Designing a minibinder against a putative Vibrio quinol monooxygenase

This site on a putative quinol monooxygenase from an unclassified Vibrio mixes hydrophobic side chains with charged groups and exposed backbone, spread over helices, strands and loops. A binder has to fit that surface while paying for any water it strips from polar atoms.

The target sequence is MANLTILAKIEAKPGQSEFVKQEVLKLVTPSRQDEGCIEYRLQADNNNDGLFVMFEVWQSSEMLKKHMETEHFQAFVKNTEGKIEPLVVNEMTELA

The starting 64-residue minibinder, which engages through its first helix, is SRREEVEGALSTLRNLFAYMIIVLRHEARELVEEGIISREEGREIIIEAERGYREAESFLISLL

All structures and binding effects here come from calculation rather than experiment. Each mutant is compared with the baseline, the best design so far.

The first mutant is N15->F + E27->D. Binder N15 hydrogen-bonds to the backbone of target L87, while E27 hydrogen-bonds to target S61 and forms a salt bridge with K65. The pair is predicted to be advantageous and becomes the baseline. F15 nestles among target F73, F76, V77, I84 and L87, and D27 keeps only the S61 bond. The added hydrophobic burial probably outweighs the lost polar contacts.

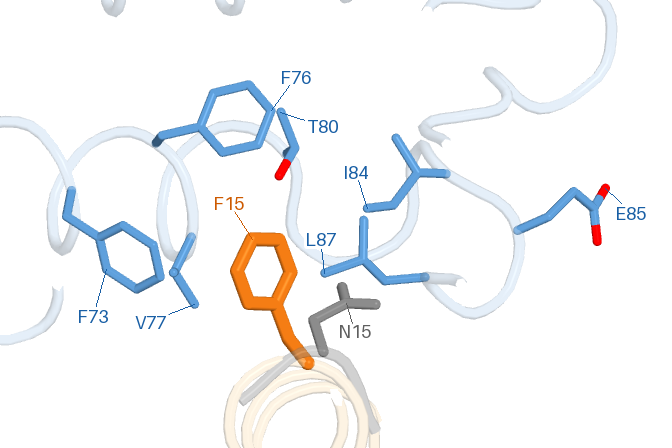
N15->F near target F73, F76, V77 and L87, with the old side chain gray, the new one orange and target residues blue. Here and below, any dashes link polar atoms that lie close in one sampled model; only those that persist from model to model count as bonds in the text.

Next, F15->N + V23->I replaces that ring and a valine resting on target L64. The calculation finds little difference, so the baseline stays. N15 regains its backbone bond, and I23 reaches target K65 as well as L64. A gain at one position may offset a loss at the other.

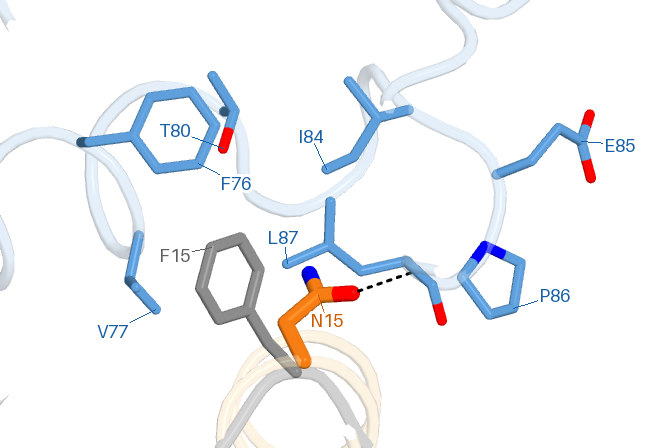
F15->N beside target F76, V77, I84 and L87.

In L16->M + I22->V + V23->I, the old leucine grazes target M68, F73 and V77, the isoleucine lies on I6 and V89 through E91, and the valine meets L64. The result is a predicted gain, and all three carry forward. M16 settles against target M68 and F73, I23 adds K65, and V22 retains V89 and E91. Closer packing on the target's helices plausibly repays the reduced strand contact.

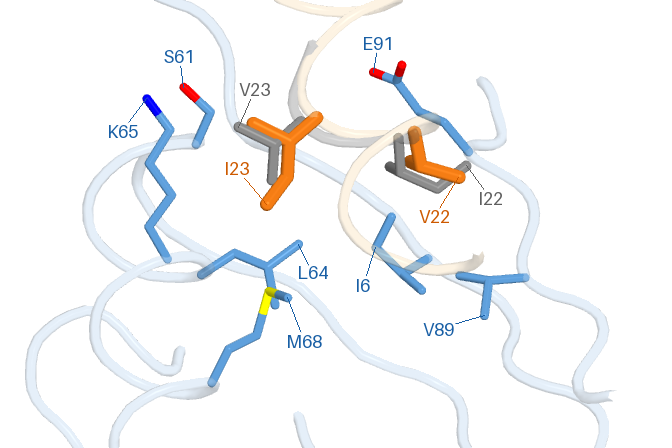
I22->V + V23->I against target L64, K65, V89 and E91.

E4->V + Y19->F alters a glutamate that skims target E81 and a tyrosine that hydrogen-bonds to target E56 from among L64, M68, F73, L87 and V89. The calculation favors this mutant, making it the baseline. F19 keeps the hydrophobic contacts, and V4 remains peripheral. Perhaps the hydroxyl's bond does not cover the cost of burying it, though removing an acid near target E81 could also help.

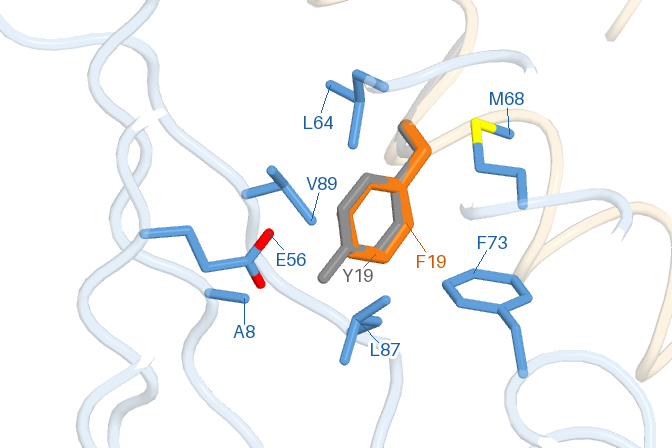
Y19->F among target E56, L64, M68, F73 and V89.

S11->T + F15->M + F19->M + E34->G changes both buried phenylalanines, a serine on target E81 and a glutamate brushing target M1. A large loss is predicted. T11 still meets E81 and G34 makes no lasting contact. Both methionines miss target F73, and M15 also misses L87, suggesting that flexible chains fill this space less well than rings.

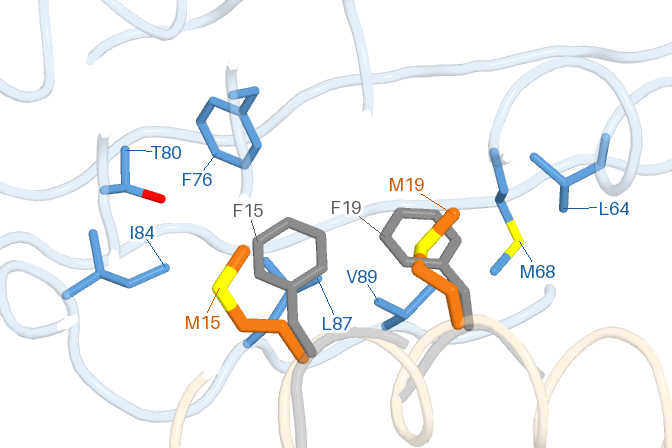
F15->M + F19->M near target L64, M68, F76 and L87.

E7->D + E34->F involves two acids in glancing contact with target E81 and M1, respectively. It is predicted to be tolerated, without benefit, and is not kept. D7 stays marginal and F34 finds no steady partner, so there is probably little at stake here.

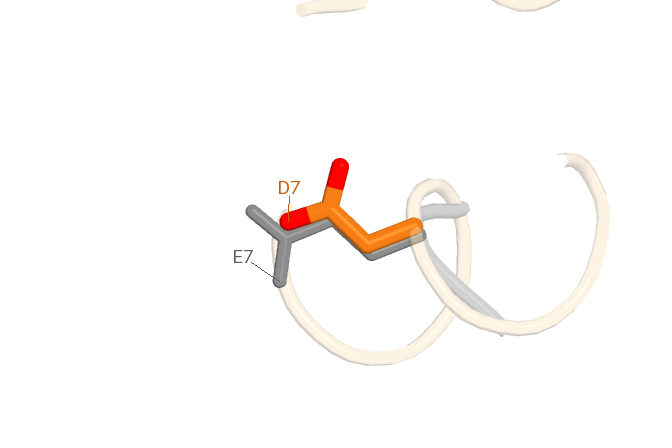
E7->D, with no target residue near enough to draw.

F15->E + V22->L + I23->N replaces the ring beside target F76, the valine on target V89 and E91, and the isoleucine on L64 and K65. This is strongly disfavored by the calculation. No reliable binding geometry emerges, so the new contacts are unknown, but putting a carboxylate in a hydrophobic pocket is a likely liability.

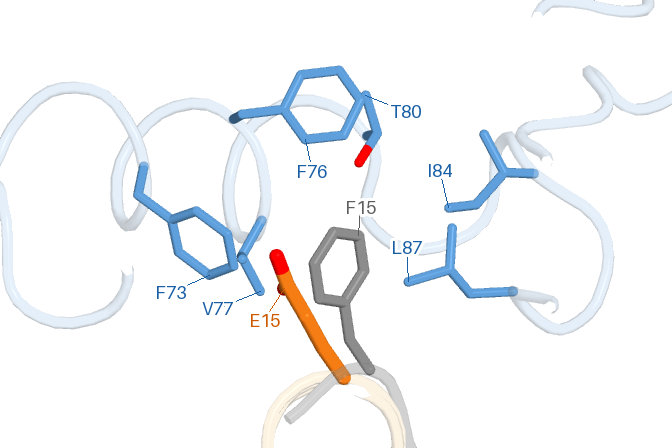
F15->E laid onto the earlier design's pose, near target F73, F76, V77 and I84.

With V4->E + F15->N + M20->F + V22->I, the outgoing residues respectively skim target E81, fill the F76 pocket, lean on M68 and cover V89 and E91. The combination is predicted to be very damaging. N15 trades most of the pocket for the L87 backbone bond, F20 only grazes M68, and E4 sits free, although I22 adds target N90. The emptied pocket is a suspect, but N15 is tolerated in the second mutant, so the other substitutions or the changed background probably matter too.

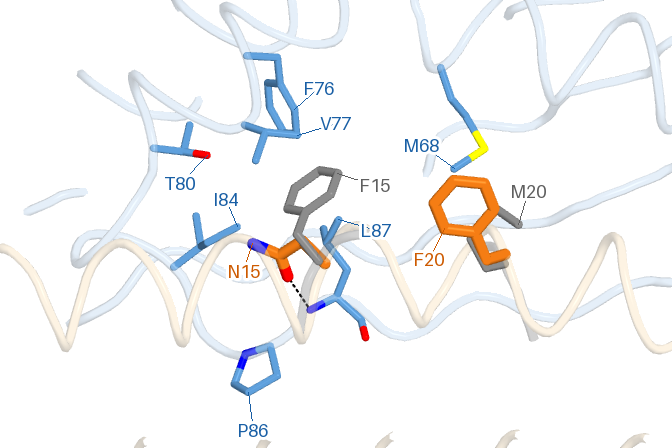
F15->N + M20->F near target M68, F76, I84 and L87.

G8->E + F19->Y + H26->N + D27->E changes the ring beside target M68 and three hydrogen-bonding residues: G8 bonds through backbone to target E81, H26 to E91 while touching target L4, and D27 to S61. The predicted loss is large. Y19 recovers the bond to target E56, E27 recovers the K65 salt bridge, and N26 still bonds to E91. However, E8 presses its negative charge against target E81, which may override those additions.

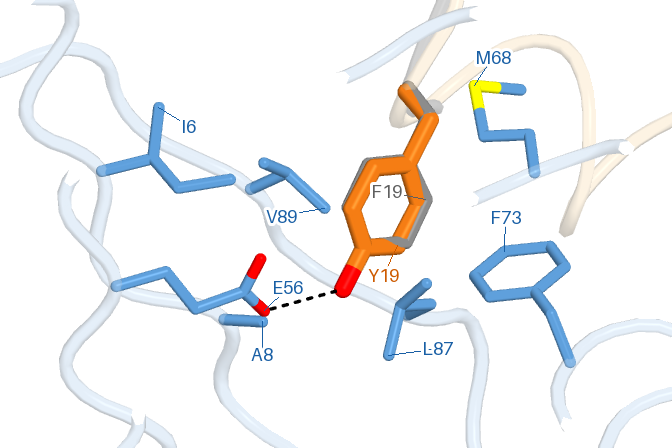
F19->Y among target I6, E56, M68 and F73.

T12->F + A18->Y enlarges a threonine at the edge of target V77 and an alanine on target L87. The calculation disfavors it. F12 merely brushes target Q74 and V77, and Y18 still rests on L87 alone. The bulk buys little packing, though the contacts do not explain the loss.

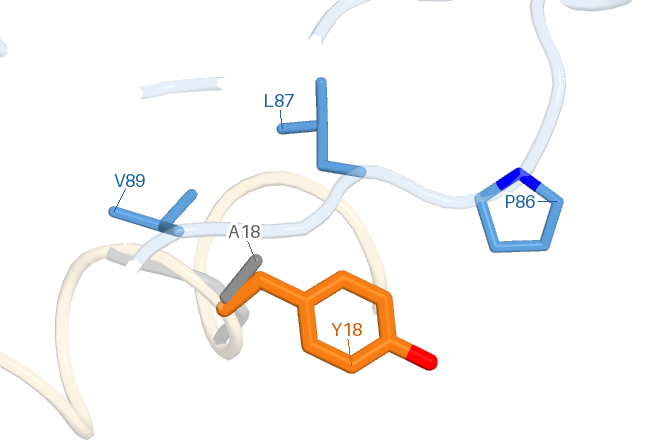
A18->Y beside target P86, L87 and V89.

In S11->H + R25->K + R29->E + G42->A, the serine touches target E81 and R29 forms a salt bridge with target E91, while the other two lack steady contacts. This mutant is predicted to be advantageous, and all four substitutions enter the baseline. H11 fits against target V77, T80, E81 and I84, hydrogen-bonding to T80 and the backbones of V77 and E81. The salt bridge disappears, and K25, E29 and A42 stay off the target. The histidine network is a plausible explanation, though it is not tested alone.

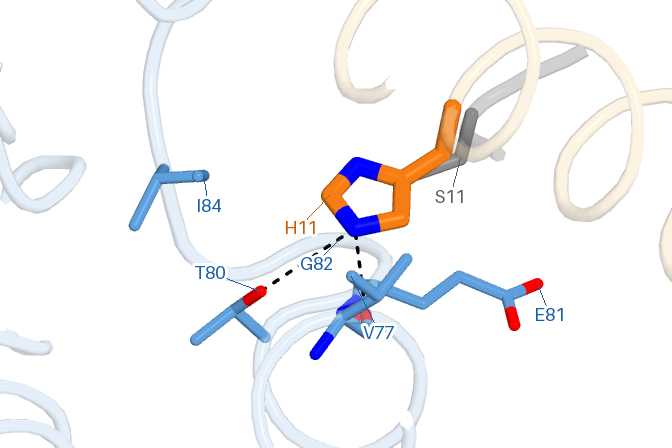
S11->H beside target V77, T80, E81 and I84.

G8->E + F19->Y + H26->R + D27->E revisits the glycine at target E81, the ring at M68, the histidine at E91 and the aspartate at S61. It gives a predicted loss. R26 makes a salt bridge with target E91 and a bond to the backbone of target A2, while Y19 and E27 regain their polar partners. Yet binder E8, and now E7 too, lies close to target E81, so repulsion is again a likely cost.

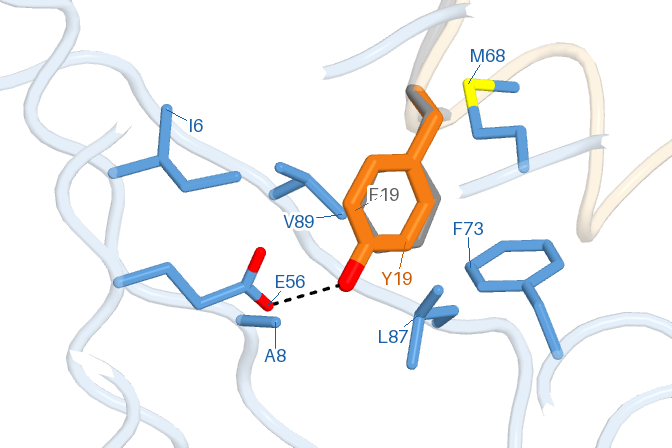
F19->Y near target I6, E56, L87 and V89.

H11->S + A18->Y + V22->I + L31->A replaces the histidine bonded around target T80, the alanine on L87, the valine on V89 and E91, and a leucine with no lasting contact. It is predicted to be severely damaging. S11 retains only contact with target E81, Y18 adds P86, I22 exchanges E91 for N90, and A31 stays clear. Losing the histidine network probably contributes, though Y18 also appears in an earlier disfavored mutant.

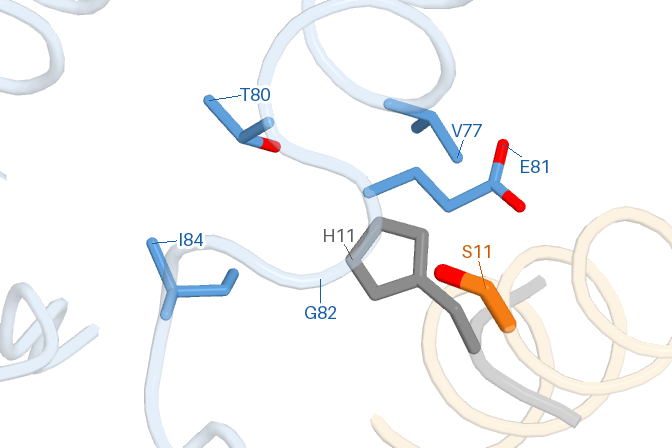
H11->S beside target V77, T80, E81 and I84.

F15->V + V22->A + I23->Y shrinks the residues in the target's F76 pocket and on V89 and E91, and enlarges the one on L64 and K65. The calculation strongly disfavors the set. V15 scarcely reaches the pocket walls and A22 keeps only V89. Y23 spreads onto target S61 and M68, while binder M20 loses M68. New contacts from binder F19 to target A8 and binder H26 to target A2 apparently cannot compensate.

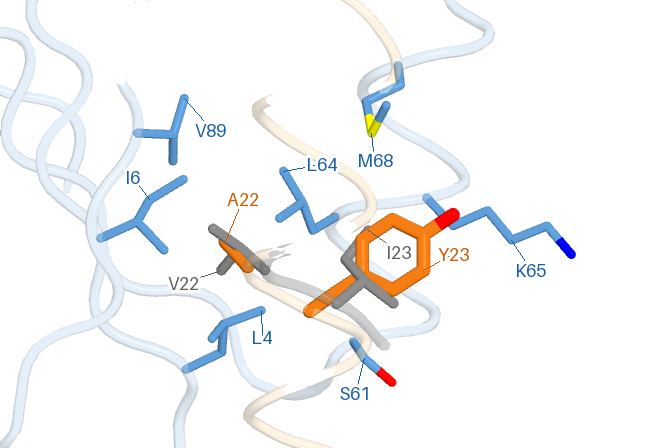
V22->A + I23->Y near target S61, L64, K65, M68 and V89.

In T12->F + M16->V + F19->W + E30->I, the threonine skims target V77, the methionine lies on M68 and F73, the ring spans I6 and its hydrophobic neighbors, and the glutamate grazes target M1 and A2. A loss is predicted. W19 adds target A8 and E56, I30 meets M1, and F12 stays marginal, but V16 hardly reaches M68 and V22 loses E91. Thinner packing at position 16 or crowding by tryptophan could be responsible.

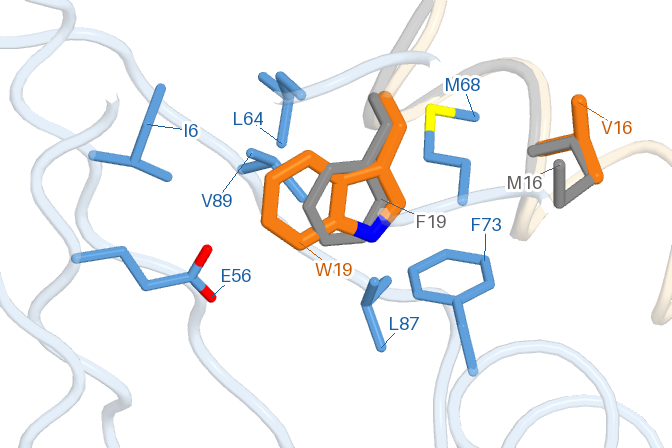
M16->V + F19->W near target I6, E56, M68 and F73.

E7->L + H11->G changes an acid on the fringe of target E81 and the histidine bonded to target V77, T80 and E81. The outcome is a large predicted loss. L7 remains peripheral, while G11 holds none of the histidine's contacts. That missing network is the likely cause, and glycine may also loosen the helix.

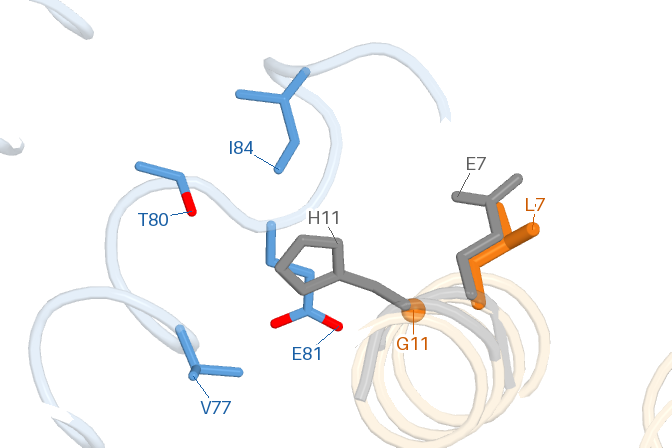
E7->L + H11->G near target V77, T80, E81 and I84.

The best design is the eleventh mutant, strongly favored over the start by the calculation and with a confidently predicted interface. It carries E4->V + S11->H + N15->F + L16->M + Y19->F + I22->V + V23->I + R25->K + E27->D + R29->E + G42->A.

Its sequence is SRRVEVEGALHTLRFMFAFMIVILKHDAEELVEEGIISREEAREIIIEAERGYREAESFLISLL

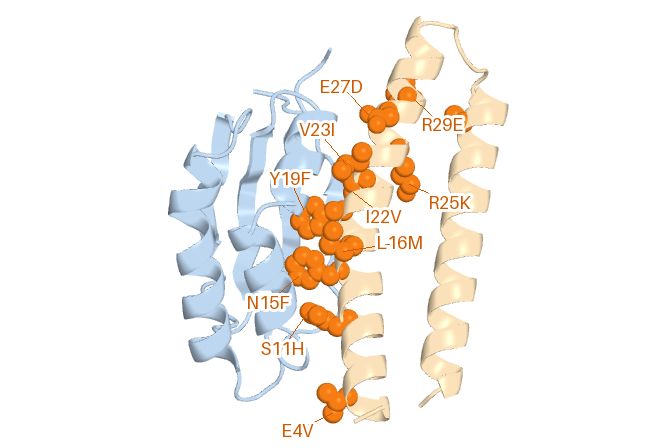
The final complex, with the target pale blue, the binder pale orange and side chains that differ from the start as orange spheres.

The predictions favor a helix with a hydrophobic center and hydrogen bonds at either end. Phenylalanines at binder positions 15 and 19 cover the target surface around F73 and L87, supported by methionines at 16 and 20 against target M68 and branched aliphatic residues at 22 and 23. At one end, binder G8 and H11 engage the target's V77 to E81 stretch. At the other, binder H26 and D27 bond to target E91 and S61.

Because substitutions come in groups, the cautions are inferences too. The calculation tends to disfavor designs with an acid at binder position 8, a small residue at 11, a charged or undersized one at 15, or aromatic bulk at 12 and 18. Extra salt bridges alone do not secure a predicted gain, and the favored design keeps the aromatic packing and the histidine network together.